How can a small helical protein grip a surface on which oily side chains lie right beside charged ones? Covering the hydrocarbon releases water, but covering a charge is costly unless it finds a partner. That was the problem posed by this site on the MobA-like NTP transferase domain-containing protein of Amedibacterium intestinale. All the structures and binding effects here were inferred by computation, and none was observed in an experiment.

The target's sequence was: MVILAAGNSSRFPEHKLLYKINTTCMLEIALQKGKQLPVSKRYVVAQHEQVEKLALSYGYEIIHNKHPEKGISHSIVLAVNSCKEDDGILFMVADQPLLKETTLQNILEKADEKHIVCVGNHDNFQNPMLFPKRYYEELLQLQGDKGAKKIAYVHKENVICVPCEKDEVFDFDTKKELQQFMMEGLNKDKC

The 64-residue minibinder began as: NPTRRFLQRAQQFLRALMRMRFLAVRRAREAGLSEEEVEEIYEYYQEMIEMLEALIRRLEAQLQ

A model of the two together, with the target as the first chain:
Amino acid sequence: MVILAAGNSSRFPEHKLLYKINTTCMLEIALQKGKQLPVSKRYVVAQHEQVEKLALSYGYEIIHNKHPEKGISHSIVLAVNSCKEDDGILFMVADQPLLKETTLQNILEKADEKHIVCVGNHDNFQNPMLFPKRYYEELLQLQGDKGAKKIAYVHKENVICVPCEKDEVFDFDTKKELQQFMMEGLNKDKC
Amino acid sequence: NPTRRFLQRAQQFLRALMRMRFLAVRRAREAGLSEEEVEEIYEYYQEMIEMLEALIRRLEAQLQ
């Protein structure tokens, strides 16, 4: 299991300090969830010493990304190279604090040698994503800003989507997500 | 019941915000931030928590 600690996906230009703290706390929530999973090895792909120290305190192995300029594909390549001996790789992102542990367990329960397992639907595959070993070569060929979901779209017929609530996959820009949530509630009240 | 399901989602969101507030404050203090900086972090989450608590109270009243 690999947490992709993508740097600075949330943006708070006026609150640089709040941005760093919020990102760290979302990472810690993801680390806590991953610690509960029945997986053989736990990794974090990290660029910063602060992220590495937090992940080590939870017993994770560190994959150092020294070349963040190469895009998200580089983090995926580093992760696959670290997991070559495993039968598959589960990718998680750190910015889904509403993701349920039961959703992760359901993904792992569907693991086999053939299928990519994720959340979302066939029009919108979402992390977390489990890739069996057969897809490692294609993951290793990713370049630039292409994420692992590109491989899922290429192989739609071999993707299993497990149930999840749509809130579980929100990237957590806390005020923006709250505003969207409040608007949804107000629309229901207008009946 | 759509309203009950939406209430459950709001309660989950509230729990996530409270957890994030706790961790953010703890990590800010461990990093040696001033009490003024810690208060700013607390208030950021507290504002959102209070908005969501108000929504939850309204949804609960609709179900009674």
């Amino acid at each position: 299991m690999v947490i992709l600690a993508a740097g600075n996906s949330s943006r708070f230009p006026e609150h640089k300090l709040l941005y760093k703290i919020n990102t760290t706390c979302m990472l810690e929530i993801a680390l806590q969830k991953g610690k509960q999973l029945p997986v053989s090895k736990r990794y974090v792909v990290a660029q910063h010493e602060q992220v590495e120290k937090l992940a080590l305190s939870y017993g994770y192995e560190i994959i150092h990304n020294k070349h963040p300029e190469k895009g998200i594909s580089h983090s995926i390549v580093l992760a696959v190279n670290s997991c070559k001996e495993d039968d598959g790789i589960l990718f998680m992102v750190a910015d889904q604090p509403l993701l349920k542990e039961t959703t992760l367990q359901n993904i792992l329960e569907k693991a086999d040698e053939k299928h990519i397992v994720c959340v979302g639907n066939h029009d919108n595959f979402q992390n977390p994503m489990l890739f069996p070993k057969r897809y490692y070569e294609e993951l290793l060929q990713l370049q630039g800003d292409k994420g692992a979901k590109k491989i899922a779209y290429v192989h739609k017929e071999n993707v299993i989507c497990v149930p999840c609530e749509k809130d579980e996959v929100f990237d957590f820009d806390t005020k923006k997500e709250l505003q969207q949530f409040m608007m949804e509630g107000l629309n229901k009240d207008k009946c | 019941n759509p309203t009950r399901r939406f209430l459950q989602r709001a309660q989950q969101f509230l729990r996530a915000l409270m957890r994030m507030r706790f961790l953010a404050v703890r990590r800010a203090r461990e990093a040696g931030l001033s009490e003024e900086e810690v208060e700013e972090i607390y208030e950021y989450y507290q504002e959102m928590i209070e908005m969501l608590e108000a929504l939850i109270r309204r949804l609960e009243a609709q179900l009674q």

The binder laid two helices across the site. The first ran from the target's Phe181, past Phe172 and Leu98, to Glu28, and the second returned from Leu17 toward Leu178 and Met182. Every substitution was in the binder, and each mutant was compared with the reference, the best design up to that point.

We began in the first helix. Relative to the reference, Ala10→Gln with Phe13→Leu was predicted to weaken the association. Ala10 had rested against the target's Phe181, and Phe13 against Phe172, Glu177, Leu178 and Phe181. A smaller residue at 13 or a longer, polar one at 10 could have spoiled that fit, but the mutant's placement was too uncertain to tell.

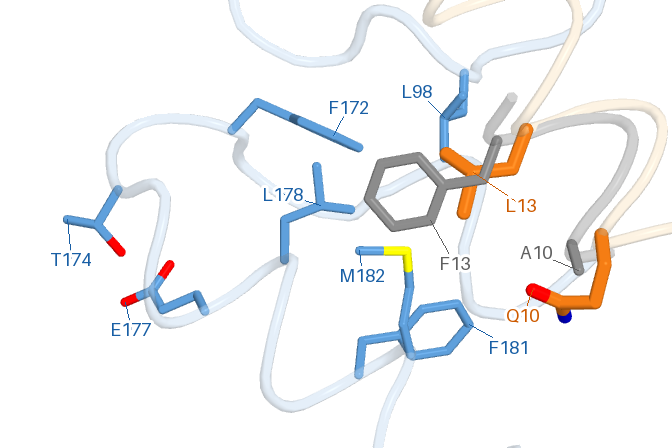
Phe13→Leu and Ala10→Gln are shown near Phe172, Leu178 and Phe181, with old side chains gray, new ones orange and target residues blue. Only one of the repeated predictions is pictured each time, with dashes for its possible hydrogen bonds; only those that persist from model to model count as bonds in the text.

Within the binder, Phe6→Gln and Leu23→Lys together decreased the predicted affinity. Phe6 had lain along the target helix bearing Phe181, Glu184 and Gly185, while Leu23 had met Glu28 and Ile29. Both substitutions made a nonpolar contact residue polar, a plausible cost, though no reliable arrangement emerged.

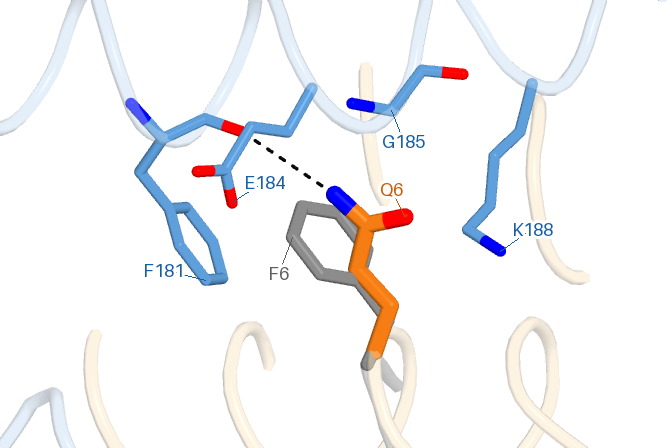
Phe6→Gln is shown with the target's Phe181, Glu184, Gly185 and Lys188.

The Leu55→Phe mutant, altered in the second helix, was predicted to bind about as well as the reference. The ring kept the leucine's contact with the target's Met182 and exchanged Phe181 for Leu186. Extra bulk seemed to move the packing without improving it.

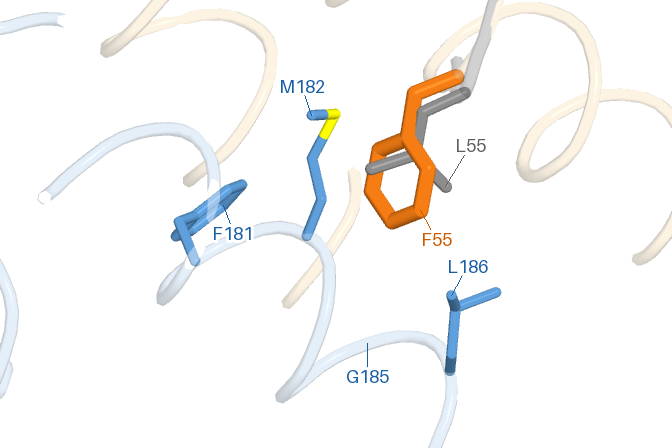
Leu55→Phe is shown with the target's Phe181, Met182 and Leu186.

Judged against the reference, Phe13→Leu with Ile41→Thr diminished predicted binding. Ile41, in the second helix, had touched the target's Leu18 and Ile21, so both helices gave up hydrophobic surface. The new contacts could not be trusted, and although leucine at 13 had now featured in both this setback and the first, it had not been tested alone.

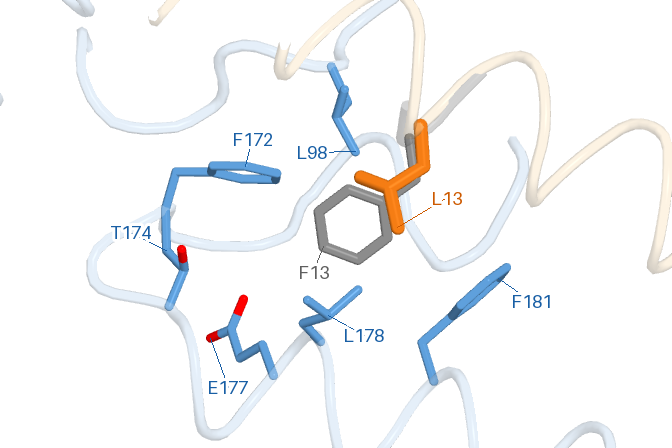
Phe13→Leu is shown with the target's Leu98, Phe172, Leu178 and Phe181.

In the model, Arg27→Phe with Tyr44→Phe left the binder no better or worse at binding. Arg27, late in the first helix, had formed a salt bridge with the target's Glu28, and Tyr44, in the second, had packed against Phe12, Leu18 and Lys175. Losing a charge and a hydroxyl carried no evident net cost, but the docking was doubtful.

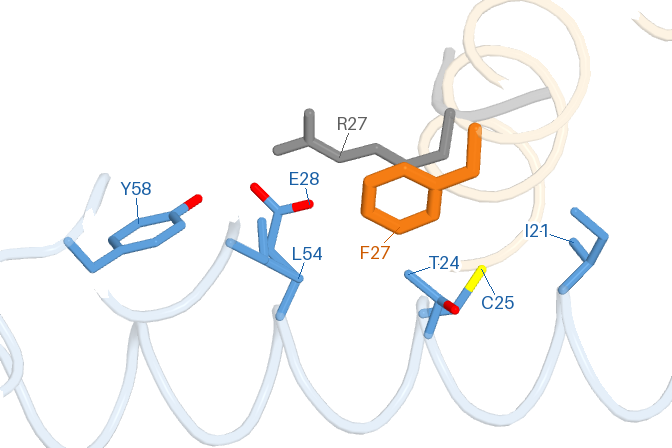
Arg27→Phe is shown with the target's Thr24, Glu28 and Leu54.

Against the target, the form carrying Gln12→Arg and Leu55→Tyr was computed to perform on a par with the reference. Gln12, in the first helix, had only grazed the target. Arginine reached Asp167 for a salt bridge but also lay against the positive Lys100, so attraction and repulsion may have offset each other. Tyr55 kept Met182 and let go of Phe181.

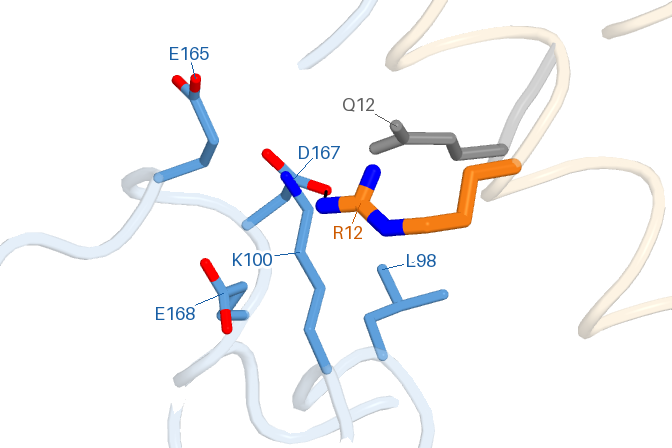
Gln12→Arg is shown with the target's Leu98, Lys100 and Asp167.

Relative to the reference, Phe6→Tyr with Glu37→Leu weakened the modelled association. One added a hydroxyl to the ring lying on the target's Phe181 and Gly185, and the other removed a charge from the second helix beside the target's Leu17. These looked like mild changes, and with no dependable structure the loss went unexplained.

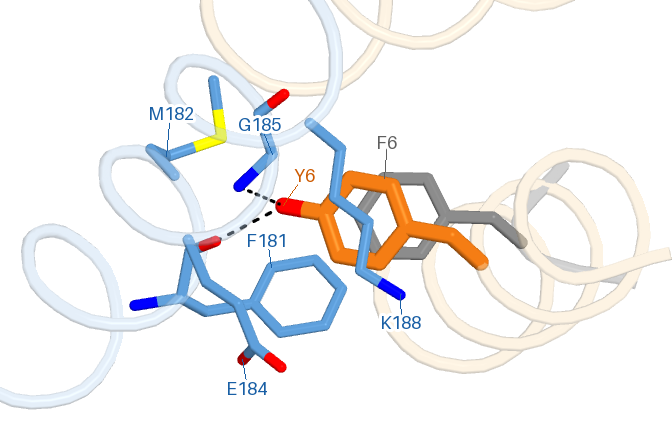
Phe6→Tyr is shown with the target's Phe181, Glu184 and Gly185.

The combination of Arg27→Trp and Tyr45→Phe did not alter the predicted affinity. It removed the groups that had made the salt bridge to the target's Glu28 and, from the second helix, a hydrogen bond to Asn22. Neither interaction looked indispensable, although the mutant's position on the target was again uncertain.

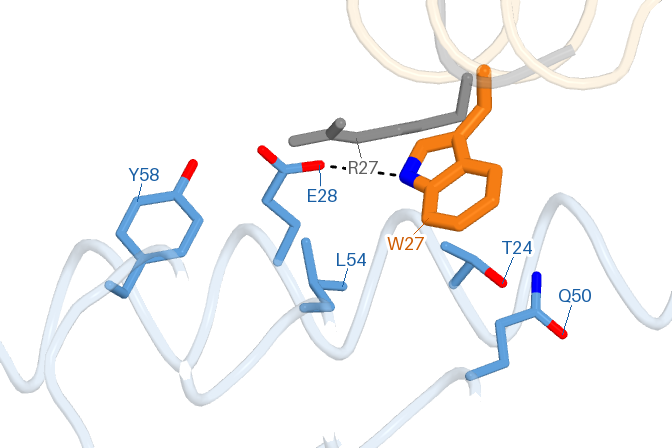
Arg27→Trp is shown with the target's Thr24, Glu28 and Leu54.

The Arg27→His mutant was predicted to bind better, and it became the reference. Histidine replaced the salt bridge to the target's Glu28 with a hydrogen bond and also packed against Thr24 and Leu54. A compact ring able to do both may have suited this partly polar spot better than flexible arginine or the greasier rings tried before.

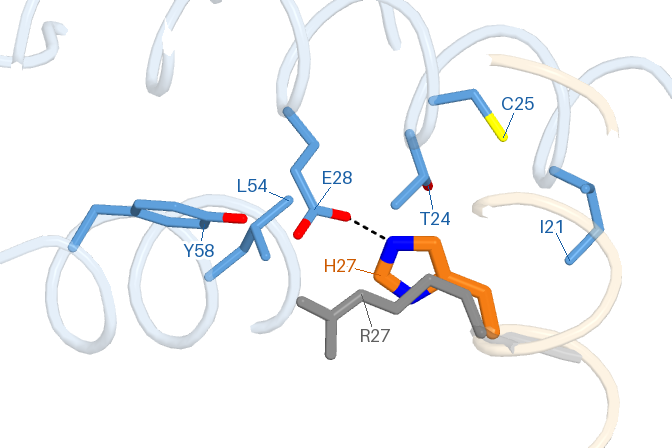
Arg27→His is shown with the target's Thr24, Glu28 and Leu54.

Judged against this new reference, Phe6→Trp with Leu52→Ile conferred poorer predicted binding. Trp6 met the same target residues as phenylalanine had, and Ile52, in the second helix, still touched Leu178 and Phe181. The binder's Arg9, however, lost its salt bridge to Glu184. The larger ring nearby might have disturbed it, but this pair could not establish that.

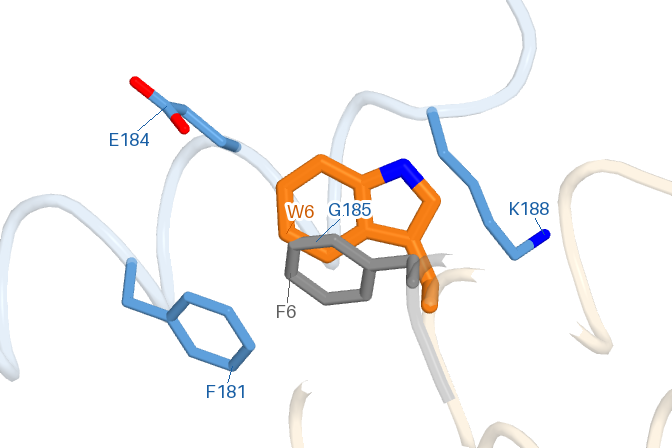
Phe6→Trp is shown with the target's Phe181, Glu184, Gly185 and Lys188.

In the model, Leu17→Thr with Met48→Phe appeared to leave the binder worse at binding. The binder's residue 17 hardly reached the target in either form. Met48, in the second helix, had fitted against Thr174, Lys175 and Leu178. Phenylalanine lost Thr174, and the binder's Tyr44 and Met51 lost contacts too, perhaps because a rigid ring fitted less easily than a pliable chain.

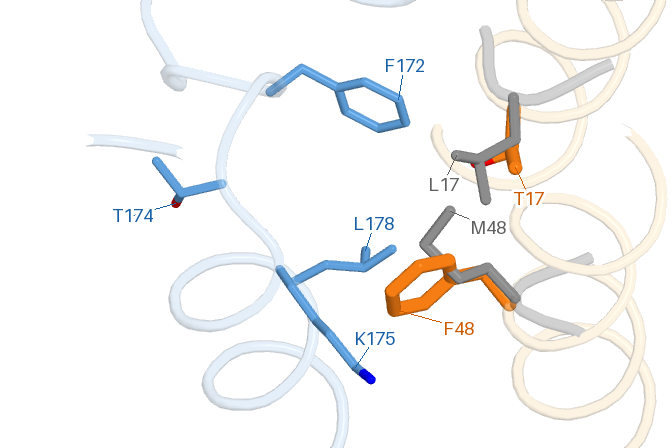
Met48→Phe and Leu17→Thr are shown with the target's Phe172, Thr174, Lys175 and Leu178.

The form with Arg9→Asn and Arg26→Lys, both in the first helix, was computed to perform worse than the reference. Lys26 preserved the salt bridge to the target's Glu28. Asn9 kept Phe181 but traded salt bridges with Asp167 and Glu184 for a hydrogen bond to Glu165. Removing a positive charge from among these acids seemed the likelier cause.

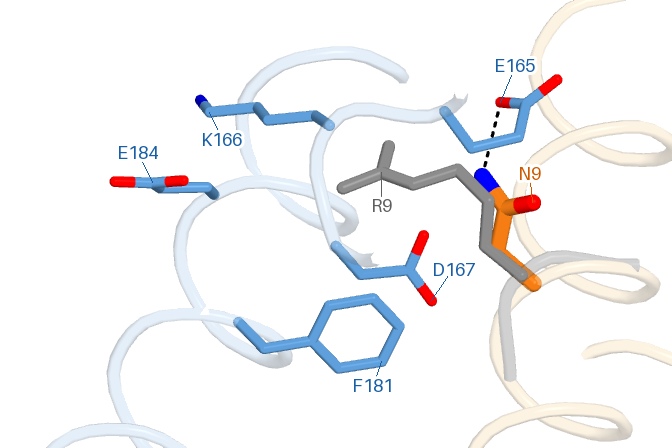
Arg9→Asn is shown with the target's Glu165, Asp167, Phe181 and Glu184.

Relative to the reference, Ala16→Val with Met51→Glu strengthened the predicted association, and both were carried forward. Alanine, midway along the first helix, had scarcely reached the target's Leu98, whereas valine packed against both Pro97 and Leu98. Glu51, in the second helix, loosened methionine's contact with Leu178. Better coverage of the hydrophobic loop was the natural reading, though the effects were not separated.

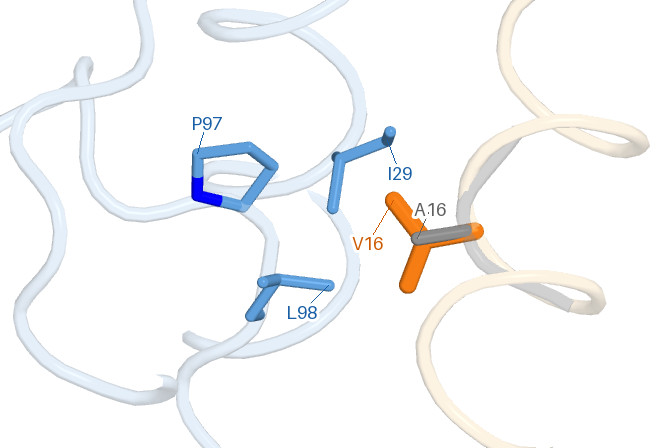
Ala16→Val is shown with the target's Ile29, Pro97 and Leu98.

Together, Gln12→Arg and Leu23→Ile increased the predicted affinity, and this mutant became the reference. This time Arg12 hydrogen-bonded to the backbone of the target's Leu98 and Leu99 and packed against Leu98 and Lys100. Ile23 retained leucine's partners, Cys25, Glu28 and Ile29. Since Arg12 had earlier appeared in a neutral mutant, any benefit from it may have depended on its neighbors.

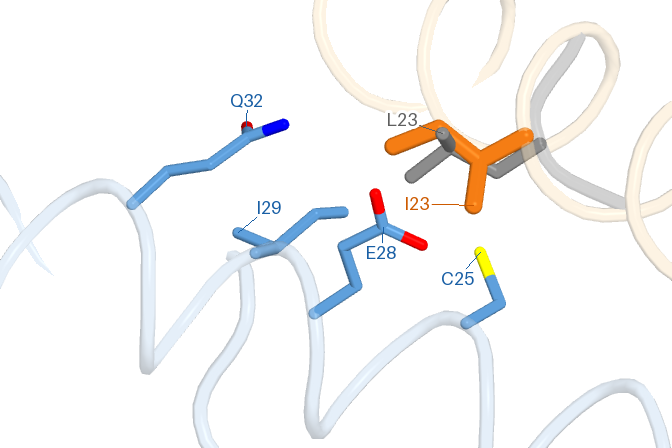
Leu23→Ile is shown with the target's Cys25, Glu28 and Ile29.

The mutant bearing Arg5→Asp and Ala24→Gly was predicted to bind about as well as the reference. Aspartate, near the start of the first helix, gave up the salt bridge to the target's Glu165, and residue 24 only brushed Ile21 and Cys25 before and after. That bridge apparently added little, as is common for charge pairs exposed to water.

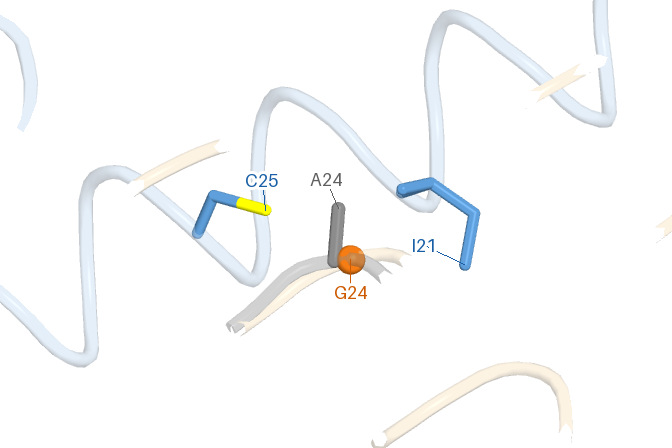
Ala24→Gly is shown with the target's Ile21 and Cys25.

Judged against the reference, Leu52→Ile on its own conferred improved predicted binding and was kept. Both isomers packed against the target's Phe181, while the distant His27 gained contacts with Ile21, Thr24 and Glu28. The binder may have settled differently, but the local contacts gave no explanation. The result cast suspicion on Trp6 in the earlier pairing, though the background had since changed.

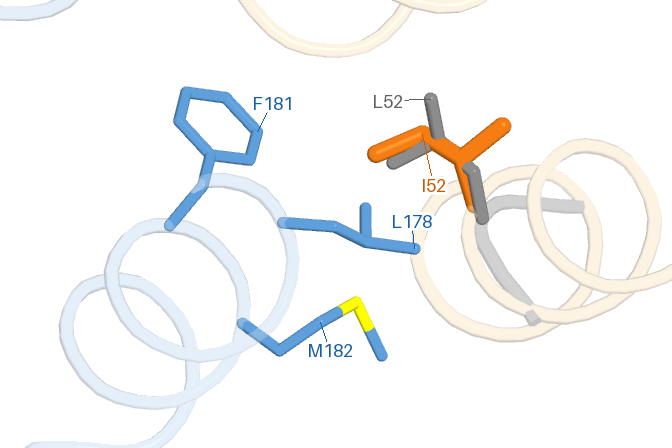
Leu52→Ile is shown with the target's Leu178, Phe181 and Met182.

In the model, Phe13→Ser with Leu17→Tyr left the binder far worse at binding. Phe13 had spanned the target's Leu98, Phe172, Leu178 and Phe181, and serine made almost no contact. Tyr17 gained packing on Phe172 and Leu178, yet the binder's Ala10 and Leu55 both came away from Phe181. The large loss probably reflected an emptied hydrophobic hollow, although the tyrosine could have contributed.

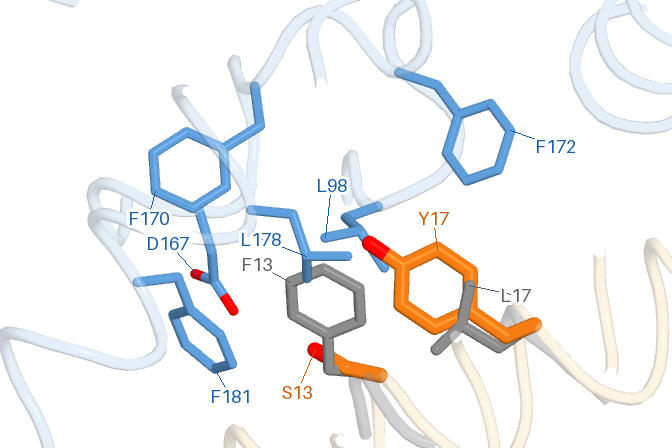
Phe13→Ser and Leu17→Tyr are shown with the target's Leu98, Phe172, Leu178 and Phe181.

Against the target, the Arg19→Ile form was computed to perform worse than the reference. From the first helix, arginine had hydrogen-bonded to the target's Gln32, while isoleucine only packed against Ile29. The nonpolar contact apparently could not replace the longer polar reach.

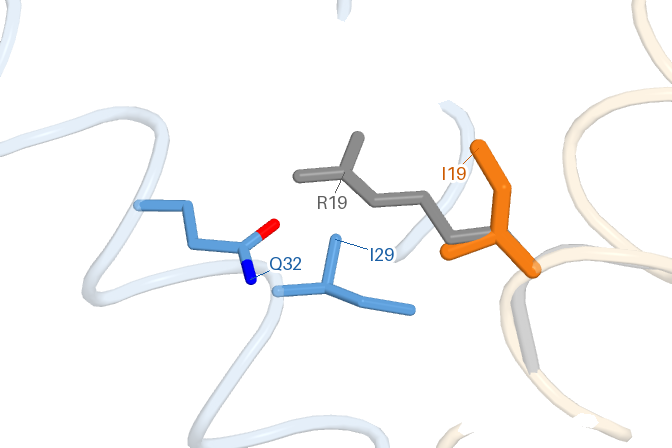
Arg19→Ile is shown with the target's Ile29 and Gln32.

The best design overall therefore carried Gln12→Arg, Ala16→Val, Leu23→Ile, Arg27→His, Met51→Glu and Leu52→Ile. It was predicted to bind far better than the starting design, with a confidently modelled interface.

Its sequence was: NPTRRFLQRAQRFLRVLMRMRFIAVRHAREAGLSEEEVEEIYEYYQEMIEEIEALIRRLEAQLQ

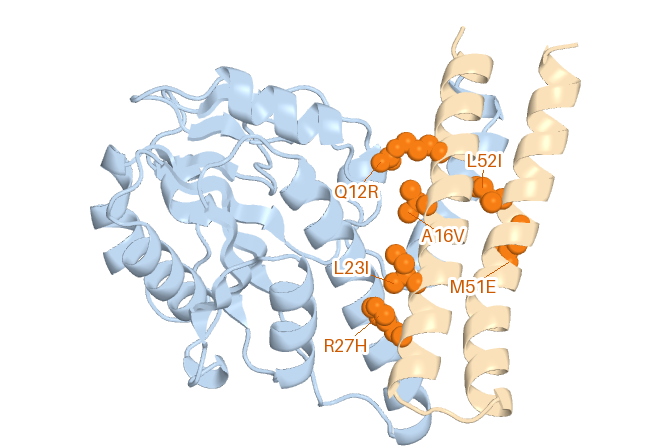
The whole final complex is shown with the target pale blue, the binder pale orange and the side chains that differ from the start as orange spheres.

So what did this target want? The predictions favored a well-fitted hydrophobic core, with the binder's Phe13 among the target's Leu98, Phe172, Leu178 and Phe181, and Phe6 along the Phe181 helix. Every mutant altered at either position fared worse, though each carried a second substitution. Around these rings they favored aliphatic side chains: valine at 16 against Pro97 and Leu98, methionine at 20 and isoleucine at 23 against Cys25 and Ile29, methionine at 48 against Leu178, and isoleucine at 52 against Phe181.

At the margins, they favored polar groups with the right reach: arginine at 9 among the target's acids, at 12 toward the loop backbone and at 19 toward Gln32, and histidine at 27 beside Thr24 and Glu28. Only His27, Ile52 and Arg19 were supported by single substitutions. The changes to avoid, by these predictions, were shrinking residue 13, removing the arginines at 9 or 19, and adding bulk at 6 or 48, while a ring at 55 brought no gain.